Target, the medium/long-chain acyl-CoA thioesterase YigI from Methylobacterium: MTASFDPAEAGWQTVALSEFMDLIGPVWQRHTDESTHYGLLVAEKHRNRNGVAHGGVMATLLDMALGRTSSEAQGGRKQATINLDVQFLAPVQVGEFLVAECRVVRATRSIMFMHGTLRVGERVCAVAQGTWKILGA

Starting antibody Fv: VH: QVQLVQSGAEVKKPGSSVKVSCKASGYTFTEGPISWVRQAPGQGLEWMGRIRVEFGMTNYAQKFQGRVTITADKSTSTAYMELSSLRSEDTAVYYCARREVETKTKPASDYWGQGTTVTVSS VL: QSVLTQPPSASGTPGQRVTISCSGSSSKNIGGVVNWYQQLPGTAPKLLIYDDNKRARGVPDRFSGSKSGTSASLAISGLQSEDEADYYCAAPGGKPWTHVFGGGIKLTVL

A model of the two together, with the target as the first chain:
Amino acid sequence: MTASFDPAEAGWQTVALSEFMDLIGPVWQRHTDESTHYGLLVAEKHRNRNGVAHGGVMATLLDMALGRTSSEAQGGRKQATINLDVQFLAPVQVGEFLVAECRVVRATRSIMFMHGTLRVGERVCAVAQGTWKILGA
Amino acid sequence: QVQLVQSGAEVKKPGSSVKVSCKASGYTFTEGPISWVRQAPGQGLEWMGRIRVEFGMTNYAQKFQGRVTITADKSTSTAYMELSSLRSEDTAVYYCARREVETKTKPASDYWGQGTTVTVSS
Amino acid sequence: QSVLTQPPSASGTPGQRVTISCSGSSSKNIGGVVNWYQQLPGTAPKLLIYDDNKRARGVPDRFSGSKSGTSASLAISGLQSEDEADYYCAAPGGKPWTHVFGGGIKLTVL
């Protein structure tokens, strides 16, 4: 066993979210030149029956990260999820730091088309795409 | 090859506006943002703002919010930075810049315009 | 808006290793990636390091970057006279999609 990963040491900061996301949390964020990355240190509370991160936790992280990335690209305008399609590609173990990276595929007057991935290091654990409604558009 | 060519030097009076152009070539103009950075004589670099050309979305440093407007014209592959209500402290060299993001085989690189000197004097 | 602090100057002799620092106020400003720029007199800045520790295209391996918590460092090994320049750190600002430069540090090669 090597020393555990410490997101704060790597330049991540916790982010205050909803009460529901706090149950999943803490969620971490890190601003890059291209986007904001979101991270979750997978803990015992996130396990499914097989001992790995629950698919619902992974989908929840993606929904939040895609929605926030969509909102940031629109100057902070509020967004609502229309759909979220997720492909789960690899298991994620307790103790691993799961990172969401999201981008805008296309923006219209009222709809954002989004793509995101979940990774542990170089390992792609999930991919997602979906659409968000720009509220008030 | 990627190139950013800026408009020529300008001399302006306080209270006026300046609009600097940045013509891009050698890449797909809508791929990636164009950023604007200035540098007053003898001073450090100061980030002003950027535009994500594909979507027309802008982000500005707080110091310039309300005075700076960054735009892009996709048909001419040209970005613009307009600074209004000019003061003597706005005398600076203004740069546009672009990041070419890394690929699997190539590290990232930046491309900078040659700079546009704006002098604000009465 | 976040502030990045750099010492105003540093110096070294040819062949030496020098380290140039960059720090945020309290802990929040360097919650994202750090980039490093070199500016030779009379020229536009040149990207040296991105994503905390990756060398930009064409940058020699004697330049290296690191980051820990609220602090970042640029190390230059095998110092050469042409390394005499101003060096700036840059990081995302307090709001997404914004950026801030440090005040810059003049490196003199004695």
């Amino acid at each position: 066993m090597t020393a555990s990963f410490d997101p704060a040491e790597a330049g991540w900061q916790t982010v205050a979210l909803s009460e529901f996301m706090d149950l999943i949390g803490p969620v971490w964020q890190r601003h890059t030149d291209e986007s904001t990355h979101y991270g979750l240190l997978v803990a015992e509370k996130h396990r499914n029956r097989n001992g790995v991160a629950h698919g619902g936790v992974m989908a929840t992280l993606l929904d939040m990260a895609l929605g926030r990335t969509s909102s940031e690209a629109q100057g902070g305008r509020k967004q609502a999820t229309i759909n979220l399609d997720v492909q789960f590609l690899a298991p994620v173990q307790v103790g691993e730091f799961l990172v969401a990276e999201c981008r805008v595929v296309r923006a219209t007057r009222s709809i954002m088309f989004m793509h995101g991935t979940l990774r542990v290091g170089e390992r792609v654990c999930a991919v997602a795409q979906g659409t968000w409604k720009i509220l008030g558009a | 090859q990627v190139q950013l060519v800026q408009s020529g030097a300008e001399v302006k009076k306080p209270g006026s506006s300046v609009k600097v152009s940045c013509k891009a070539s050698g890449y797909t103009f809508t791929e990636g943002p164009i950023s604007w950075v200035r540098q007053a004589p003898g001073q450090g670099l100061e980030w002003m703002g950027r535009i994500r050309v594909e979507f027309g979305m802008t982000n500005y440093a707080q110091k310039f919010q309300g005075r700076v407007t960054i735009t892009a014209d996709k048909s001419t592959s040209t970005a613009y930075m307009e600074l209004s209500s000019l003061r003597s402290e706005d005398t600076a060299v203004y740069y546009c810049a672009r990041r070419e993001v890394e690929t699997k085989t190539k590290p990232a690189s930046d491309y900078w315009g040659q700079g546009t000197t704006v002098t604000v004097s009465s | 808006q976040s502030v990045l602090t750099q010492p105003p100057s540093a110096s070294g002799t040819p062949g030496q290793r020098v380290t140039i620092s960059c720090s945020g106020s309290s802990s929040k400003n360097i919650g994202g990636v750090v980039n490093w720029y070199q500016q030779l007199p009379g020229t536009a800045p040149k990207l040296l390091i991105y994503d905390d520790n990756k060398r930009a295209r064409g940058v020699p391996d004697r330049f290296s970057g690191s980051k820990s918590g609220t602090s970042a460092s640029l190390a230059i090994s095998g110092l050469q006279s042409e390394d005499e320049a101003d060096y700036y750190c840059a990081a995302p600002g307090g709001k997404p999609w914004t950026h801030v430069f440090g005040g810059g540090i003049k490196l003199t090669v004695l």

The site centers on a target strand bearing R30 and H31 and the acidic loop that follows, T32 to E34. The antibody also reaches a target helix at E72 and A73 and another strand at V104 to A107. Numbering is sequential along each chain and follows no antibody convention.

All structures and outcomes are computed rather than measured, so every effect on binding is a prediction. Each mutant is made from and compared with the template, the best design up to that point.

## Heavy-chain E54L

The E54L mutant's predicted affinity is far lower than the template's. Heavy-chain E54, in CDR-H2, has no steady target contact, and the mutant cannot be placed reliably on the target, so contacts do not explain the loss. The template keeps glutamate.

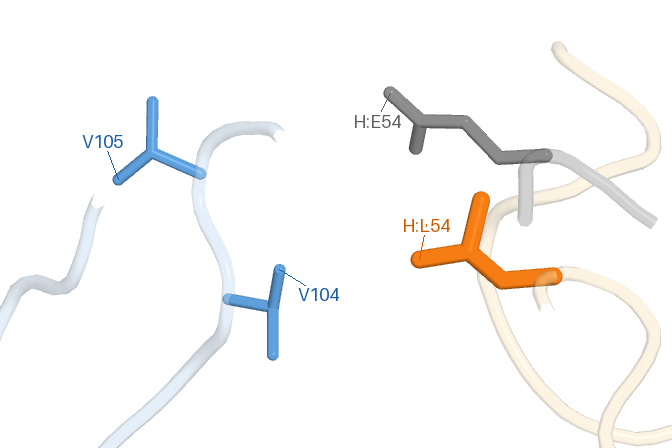
Heavy-chain E54L with target V104 and V105, showing the old side chain in gray, the new one in orange and target residues in blue. Throughout, dashed lines are the polar contacts of just the one model drawn; the description keeps to bonds found in a majority of the models.

## Light-chain P96K

For P96K, the prediction is much weaker binding. Light-chain P96, in CDR-L3, rests against target E72, whereas the lysine mutant has no dependable binding geometry. A nearby glutamate is apparently not enough to make a flexible, positive side chain suit this position. The change is dropped.

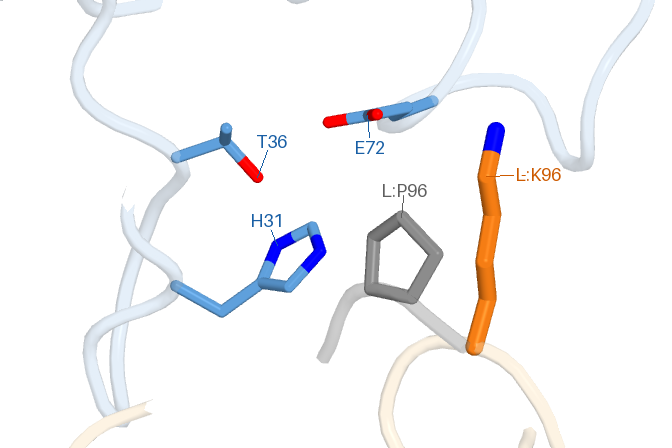
Light-chain P96K with target H31, T36 and E72.

## Light-chain V33N

Introducing V33N sharply lowers the modeled affinity. Light-chain V33, in CDR-L1, forms a backbone-to-backbone hydrogen bond with target H31 and packs against target T32. The mutant's placement is uncertain, but valine favors an extended backbone and may support this pairing better than polar asparagine. Valine stays.

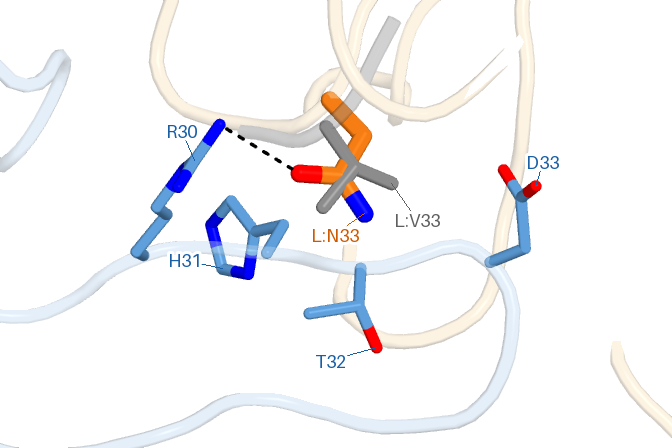
Light-chain V33N with target R30, H31, T32 and D33.

## Light-chain P96Y

The P96Y mutant is predicted to be a better binder. Light-chain Y96 retains the proline's contact with target E72 and adds packing against target T36. The broad aromatic ring plausibly covers surface that proline cannot reach. This mutant becomes the template.

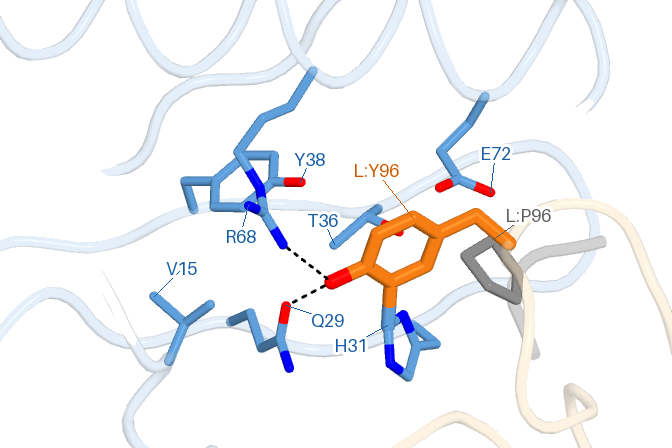
Light-chain P96Y with target residues including H31, T36, Y38 and E72.

## Heavy-chain V101K

V101K gives a predicted gain in affinity. Heavy-chain V101, in CDR-H3, touches target E34 in the starting design but has no persistent contact in the current template. Lysine forms a salt bridge with that glutamate, suggesting that its length and positive charge suit the acidic loop. The change is carried forward.

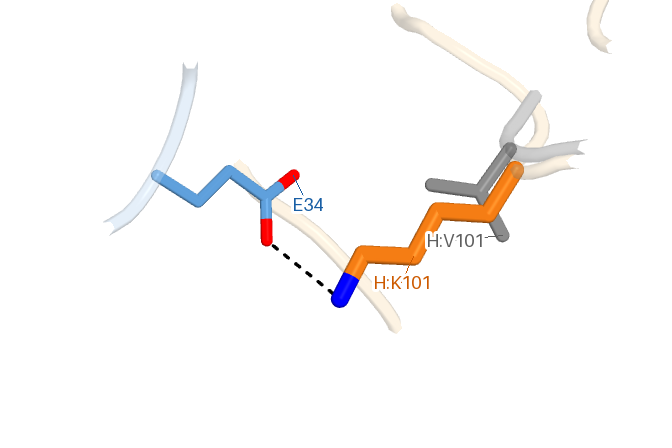
Heavy-chain V101K with target E34.

## Heavy-chain M57L

Compared with the template, M57L has a higher computed affinity. Heavy-chain M57, in CDR-H2, lies against target A73 and V104. Leucine keeps the first contact and exchanges the second for target A107, which heavy-chain F55 gives up. The branched, less flexible side chain may fit this nonpolar patch better. The template now includes M57L.

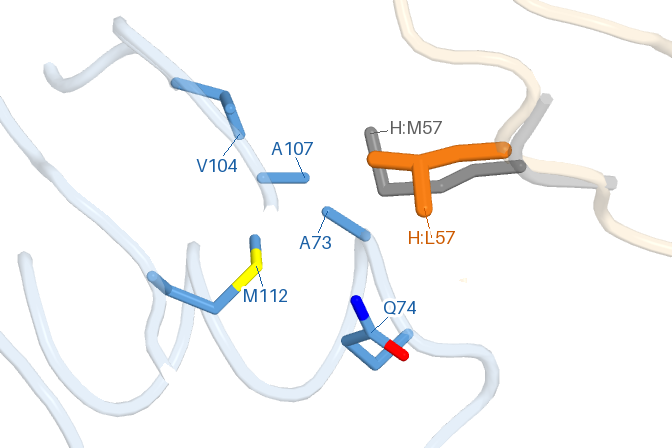
Heavy-chain M57L with target A73, Q74, V104, A107 and M112.

## Light-chain W97G

With W97G, binding is expected to be far weaker. Light-chain W97, in CDR-L3, packs against target E34, S35, T69, E72 and A73 and hydrogen-bonds to target T36 and E72. Glycine maintains none of these contacts.

Heavy-chain K101 gains packing on target E34, but heavy-chain P33 loses it, and light-chain G94 and Y96 lose contacts with target H31 and G75, respectively. In this template, removing the ring probably empties space between the target's loop and helix and loosens CDR-L3. The mutant is set aside.

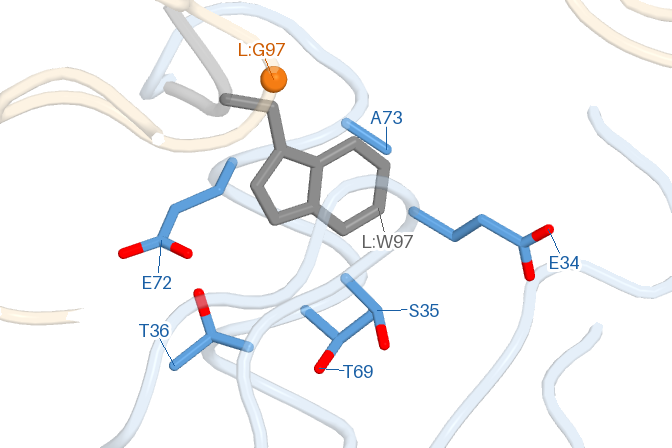
Light-chain W97G with target E34, S35, T36, T69, E72 and A73.

## Heavy-chain R50N

Introducing R50N lowers the predicted affinity. Heavy-chain R50, in CDR-H2, hydrogen-bonds to the backbone of target D33, which asparagine seems too short to reach. Light-chain W97 gains a bond to the target E34 backbone, but heavy-chain P33, heavy-chain N59 and light-chain G94 lose contacts with target E34, E72 and H31, respectively. Arginine is retained.

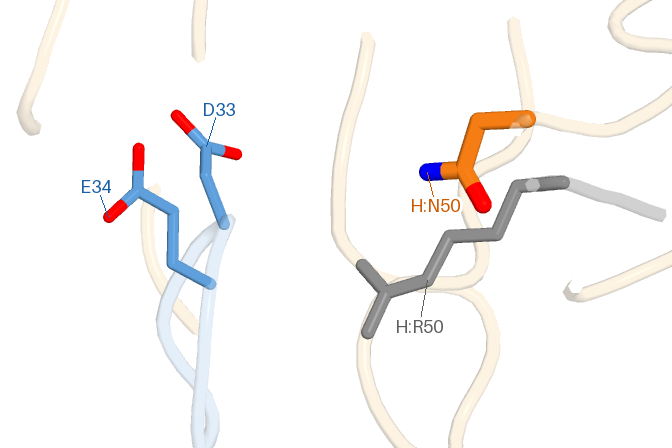
Heavy-chain R50N with target D33 and E34.

## Light-chain Y96L

Y96L is modeled as a much poorer binder. In the current template, light-chain Y96 lies over target G75 and G76, just past the helix. Leucine contacts target E72 instead, while heavy-chain F55 regains target A107. A flat ring may suit the exposed glycine backbone better than a branched aliphatic group does. Tyrosine stays.

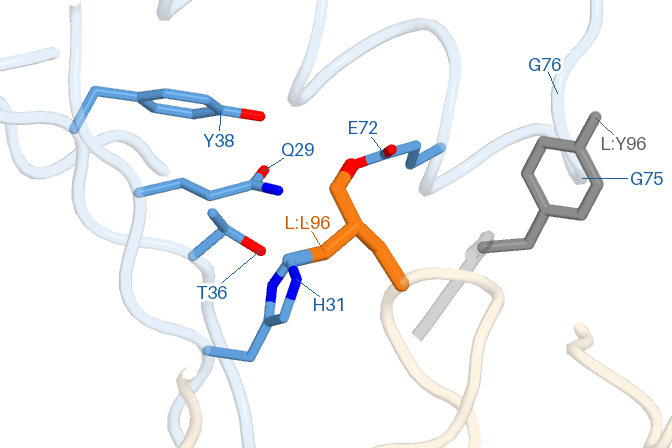
Light-chain Y96L with target residues including E72, G75 and G76.

## Light-chain N35H

N35H leaves the predicted affinity about level. Light-chain N35, in CDR-L1, hydrogen-bonds to target D33, and histidine does the same while also packing against it. That addition may be offset elsewhere, since light-chain H99 loses its bond to the target D33 backbone and heavy-chain P33 loses contact with target E34. The template is unchanged.

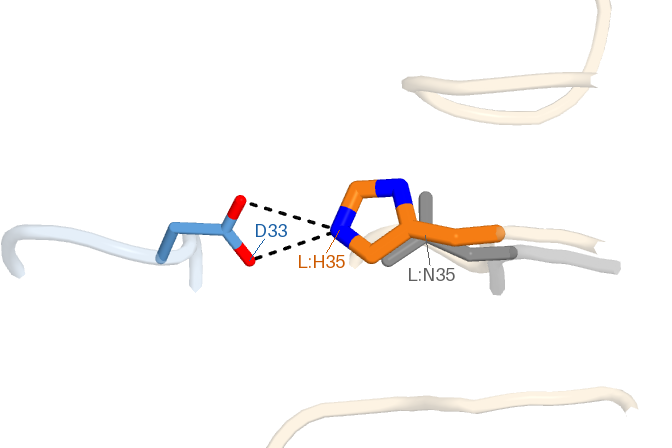
Light-chain N35H with target D33.

## Light-chain Y96Q

The computed affinity of Y96Q is lower than the template's. Like leucine, glutamine at light-chain position 96 contacts target E72 in place of G75 and G76. Packing on target E34 passes from heavy-chain P33 to K101, and light-chain G94 and W97 lose contacts with target H31 and T69, respectively. The penalty is smaller than leucine's, suggesting that hydrophobicity alone does not account for tyrosine's advantage. The change is not kept.

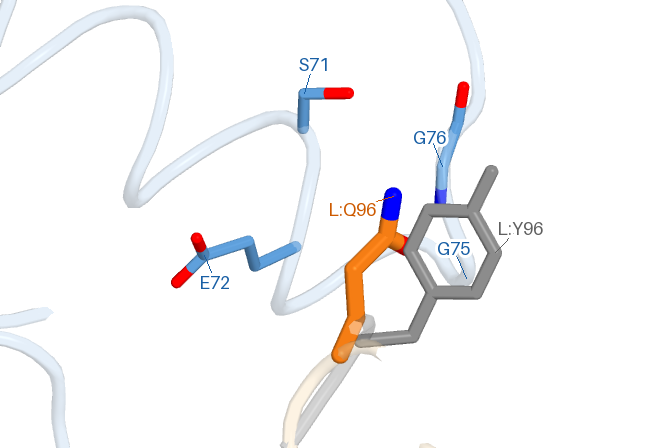
Light-chain Y96Q with target S71, E72, G75 and G76.

## Light-chain G93D+W97G

For G93D+W97G, the prediction is stronger binding. Within CDR-L3, light-chain position 93 makes no steady target contact as either glycine or aspartate, and light-chain G97 only grazes target E72, giving up the tryptophan's extensive interactions. Heavy-chain R52 gains a hydrogen bond to the target E34 backbone, and light-chain P92 gains packing on target T32. Heavy-chain P33 and light-chain G94 lose their respective contacts with target E34 and H31.

W97G alone is strongly unfavorable in the same template, so G93D appears to compensate, perhaps by altering the loop's preferred shape. Direct contacts do not explain this, and G93D is not tested alone. Both changes enter the template.

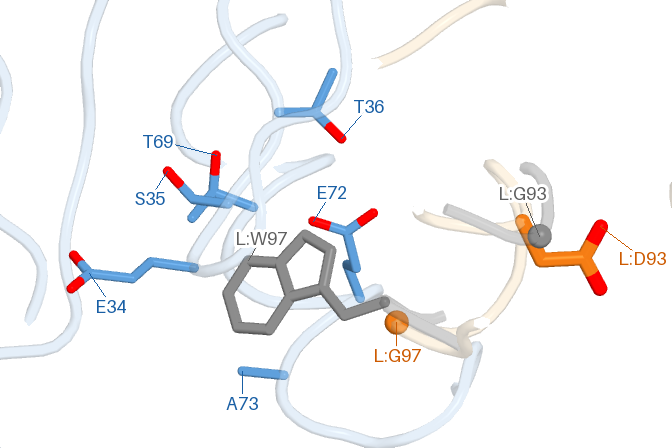
Light-chain G93D+W97G with target E34, S35, T36, T69, E72 and A73.

## Light-chain D52Q

Introducing D52Q roughly preserves the modeled affinity. Light-chain D52, in CDR-L2, forms a salt bridge with target R30, which glutamine replaces with a hydrogen bond. A neutral polar partner thus seems sufficient for this arginine. The template keeps aspartate.

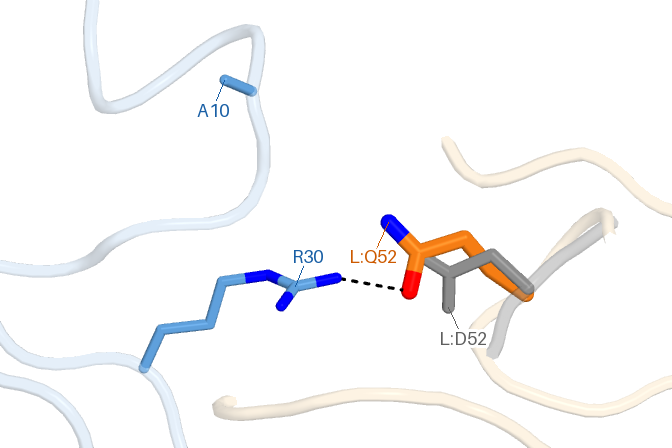
Light-chain D52Q with target A10 and R30.

## Light-chain I30P

I30P is predicted to be an essentially neutral change. Light-chain I30, in CDR-L1, only brushes target G11 and Q13, and proline does likewise. So marginal a contact probably places few demands on the side chain. The change is not adopted.

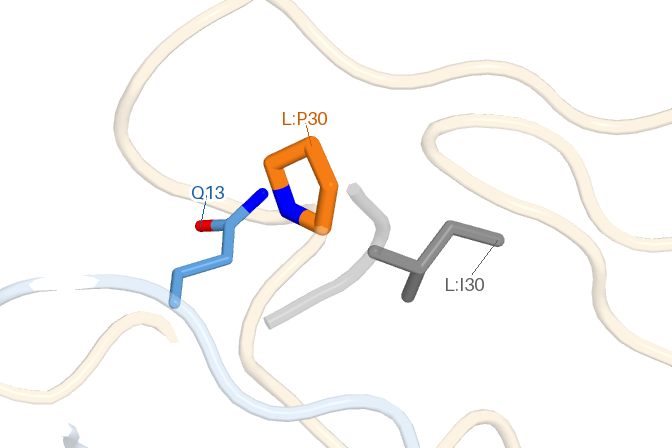
Light-chain I30P with target Q13.

## Light-chain G97Y

G97Y yields about the same predicted affinity as the template. Where light-chain G97 scarcely meets target E72, tyrosine packs against it and against target T32 through S35, and hydrogen-bonds to the backbone of target T32, E34 and S35. However, heavy-chain R52 and light-chain H99 lose their bonds to the target backbone at E34 and D33, respectively. The ring may simply exchange one way of holding the loop for another. Glycine remains.

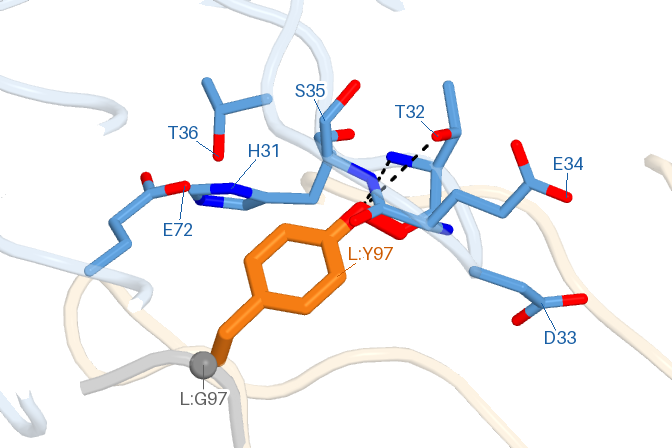
Light-chain G97Y with target H31 through T36 and E72.

## Light-chain N29A

The expected affinity of N29A is close to the template's. Light-chain N29, in CDR-L1, hydrogen-bonds to the target W12 backbone, packs against target Q13 and bonds to that residue through its own backbone. Alanine keeps only the last interaction, and light-chain Y96 loses contact with target G75. The asparagine side chain apparently contributes little, and the template stands.

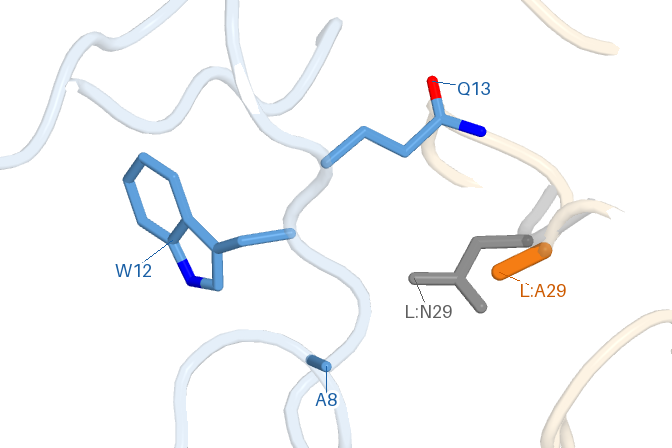
Light-chain N29A with target A8, W12 and Q13.

## Overall best design and site preferences

The best design carries heavy-chain M57L+V101K and light-chain G93D+P96Y+W97G. It is predicted to bind far better than the starting design, and its interface is modeled with confidence.

Its sequence: VH: QVQLVQSGAEVKKPGSSVKVSCKASGYTFTEGPISWVRQAPGQGLEWMGRIRVEFGLTNYAQKFQGRVTITADKSTSTAYMELSSLRSEDTAVYYCARREKETKTKPASDYWGQGTTVTVSS VL: QSVLTQPPSASGTPGQRVTISCSGSSSKNIGGVVNWYQQLPGTAPKLLIYDDNKRARGVPDRFSGSKSGTSASLAISGLQSEDEADYYCAAPDGKYGTHVFGGGIKLTVL

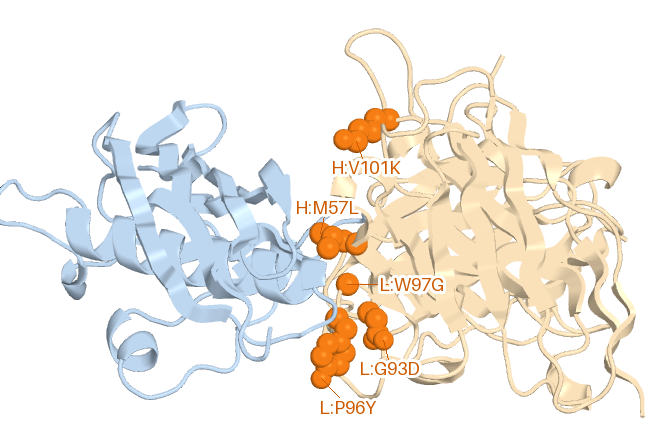
The whole final complex, with the target in pale blue, the binder in pale orange and side chains that differ from the start as orange spheres.

The predictions favor a binder that surrounds the target's acidic loop with positive charges and hydrogen-bond donors. Heavy-chain R99 and K101 form salt bridges with target D33 and E34, respectively, while heavy-chain R50 and R52 hold the loop's backbone and light-chain N35 and H99 also engage target D33. Alongside, light-chain G31 and V33 pair with the backbone of target H31.

Away from this loop, the models favor well-fitted packing: heavy-chain F55 and L57 against the target strand from V104 to A107, and tyrosine at light-chain position 96 over target G75 and G76. Light-chain position 97 depends on context, preferring tryptophan to glycine when light-chain position 93 is glycine, but accepting glycine or tyrosine when it is aspartate. Light-chain positions 29, 30, 35 and 52 tolerate the changes tried, with a polar contact preserved at the last two.

The predictions disfavor leucine at heavy-chain position 54, asparagine at heavy-chain position 50 or light-chain position 33, the nonaromatic residues tried at light-chain position 96, and light-chain W97G without the accompanying G93D.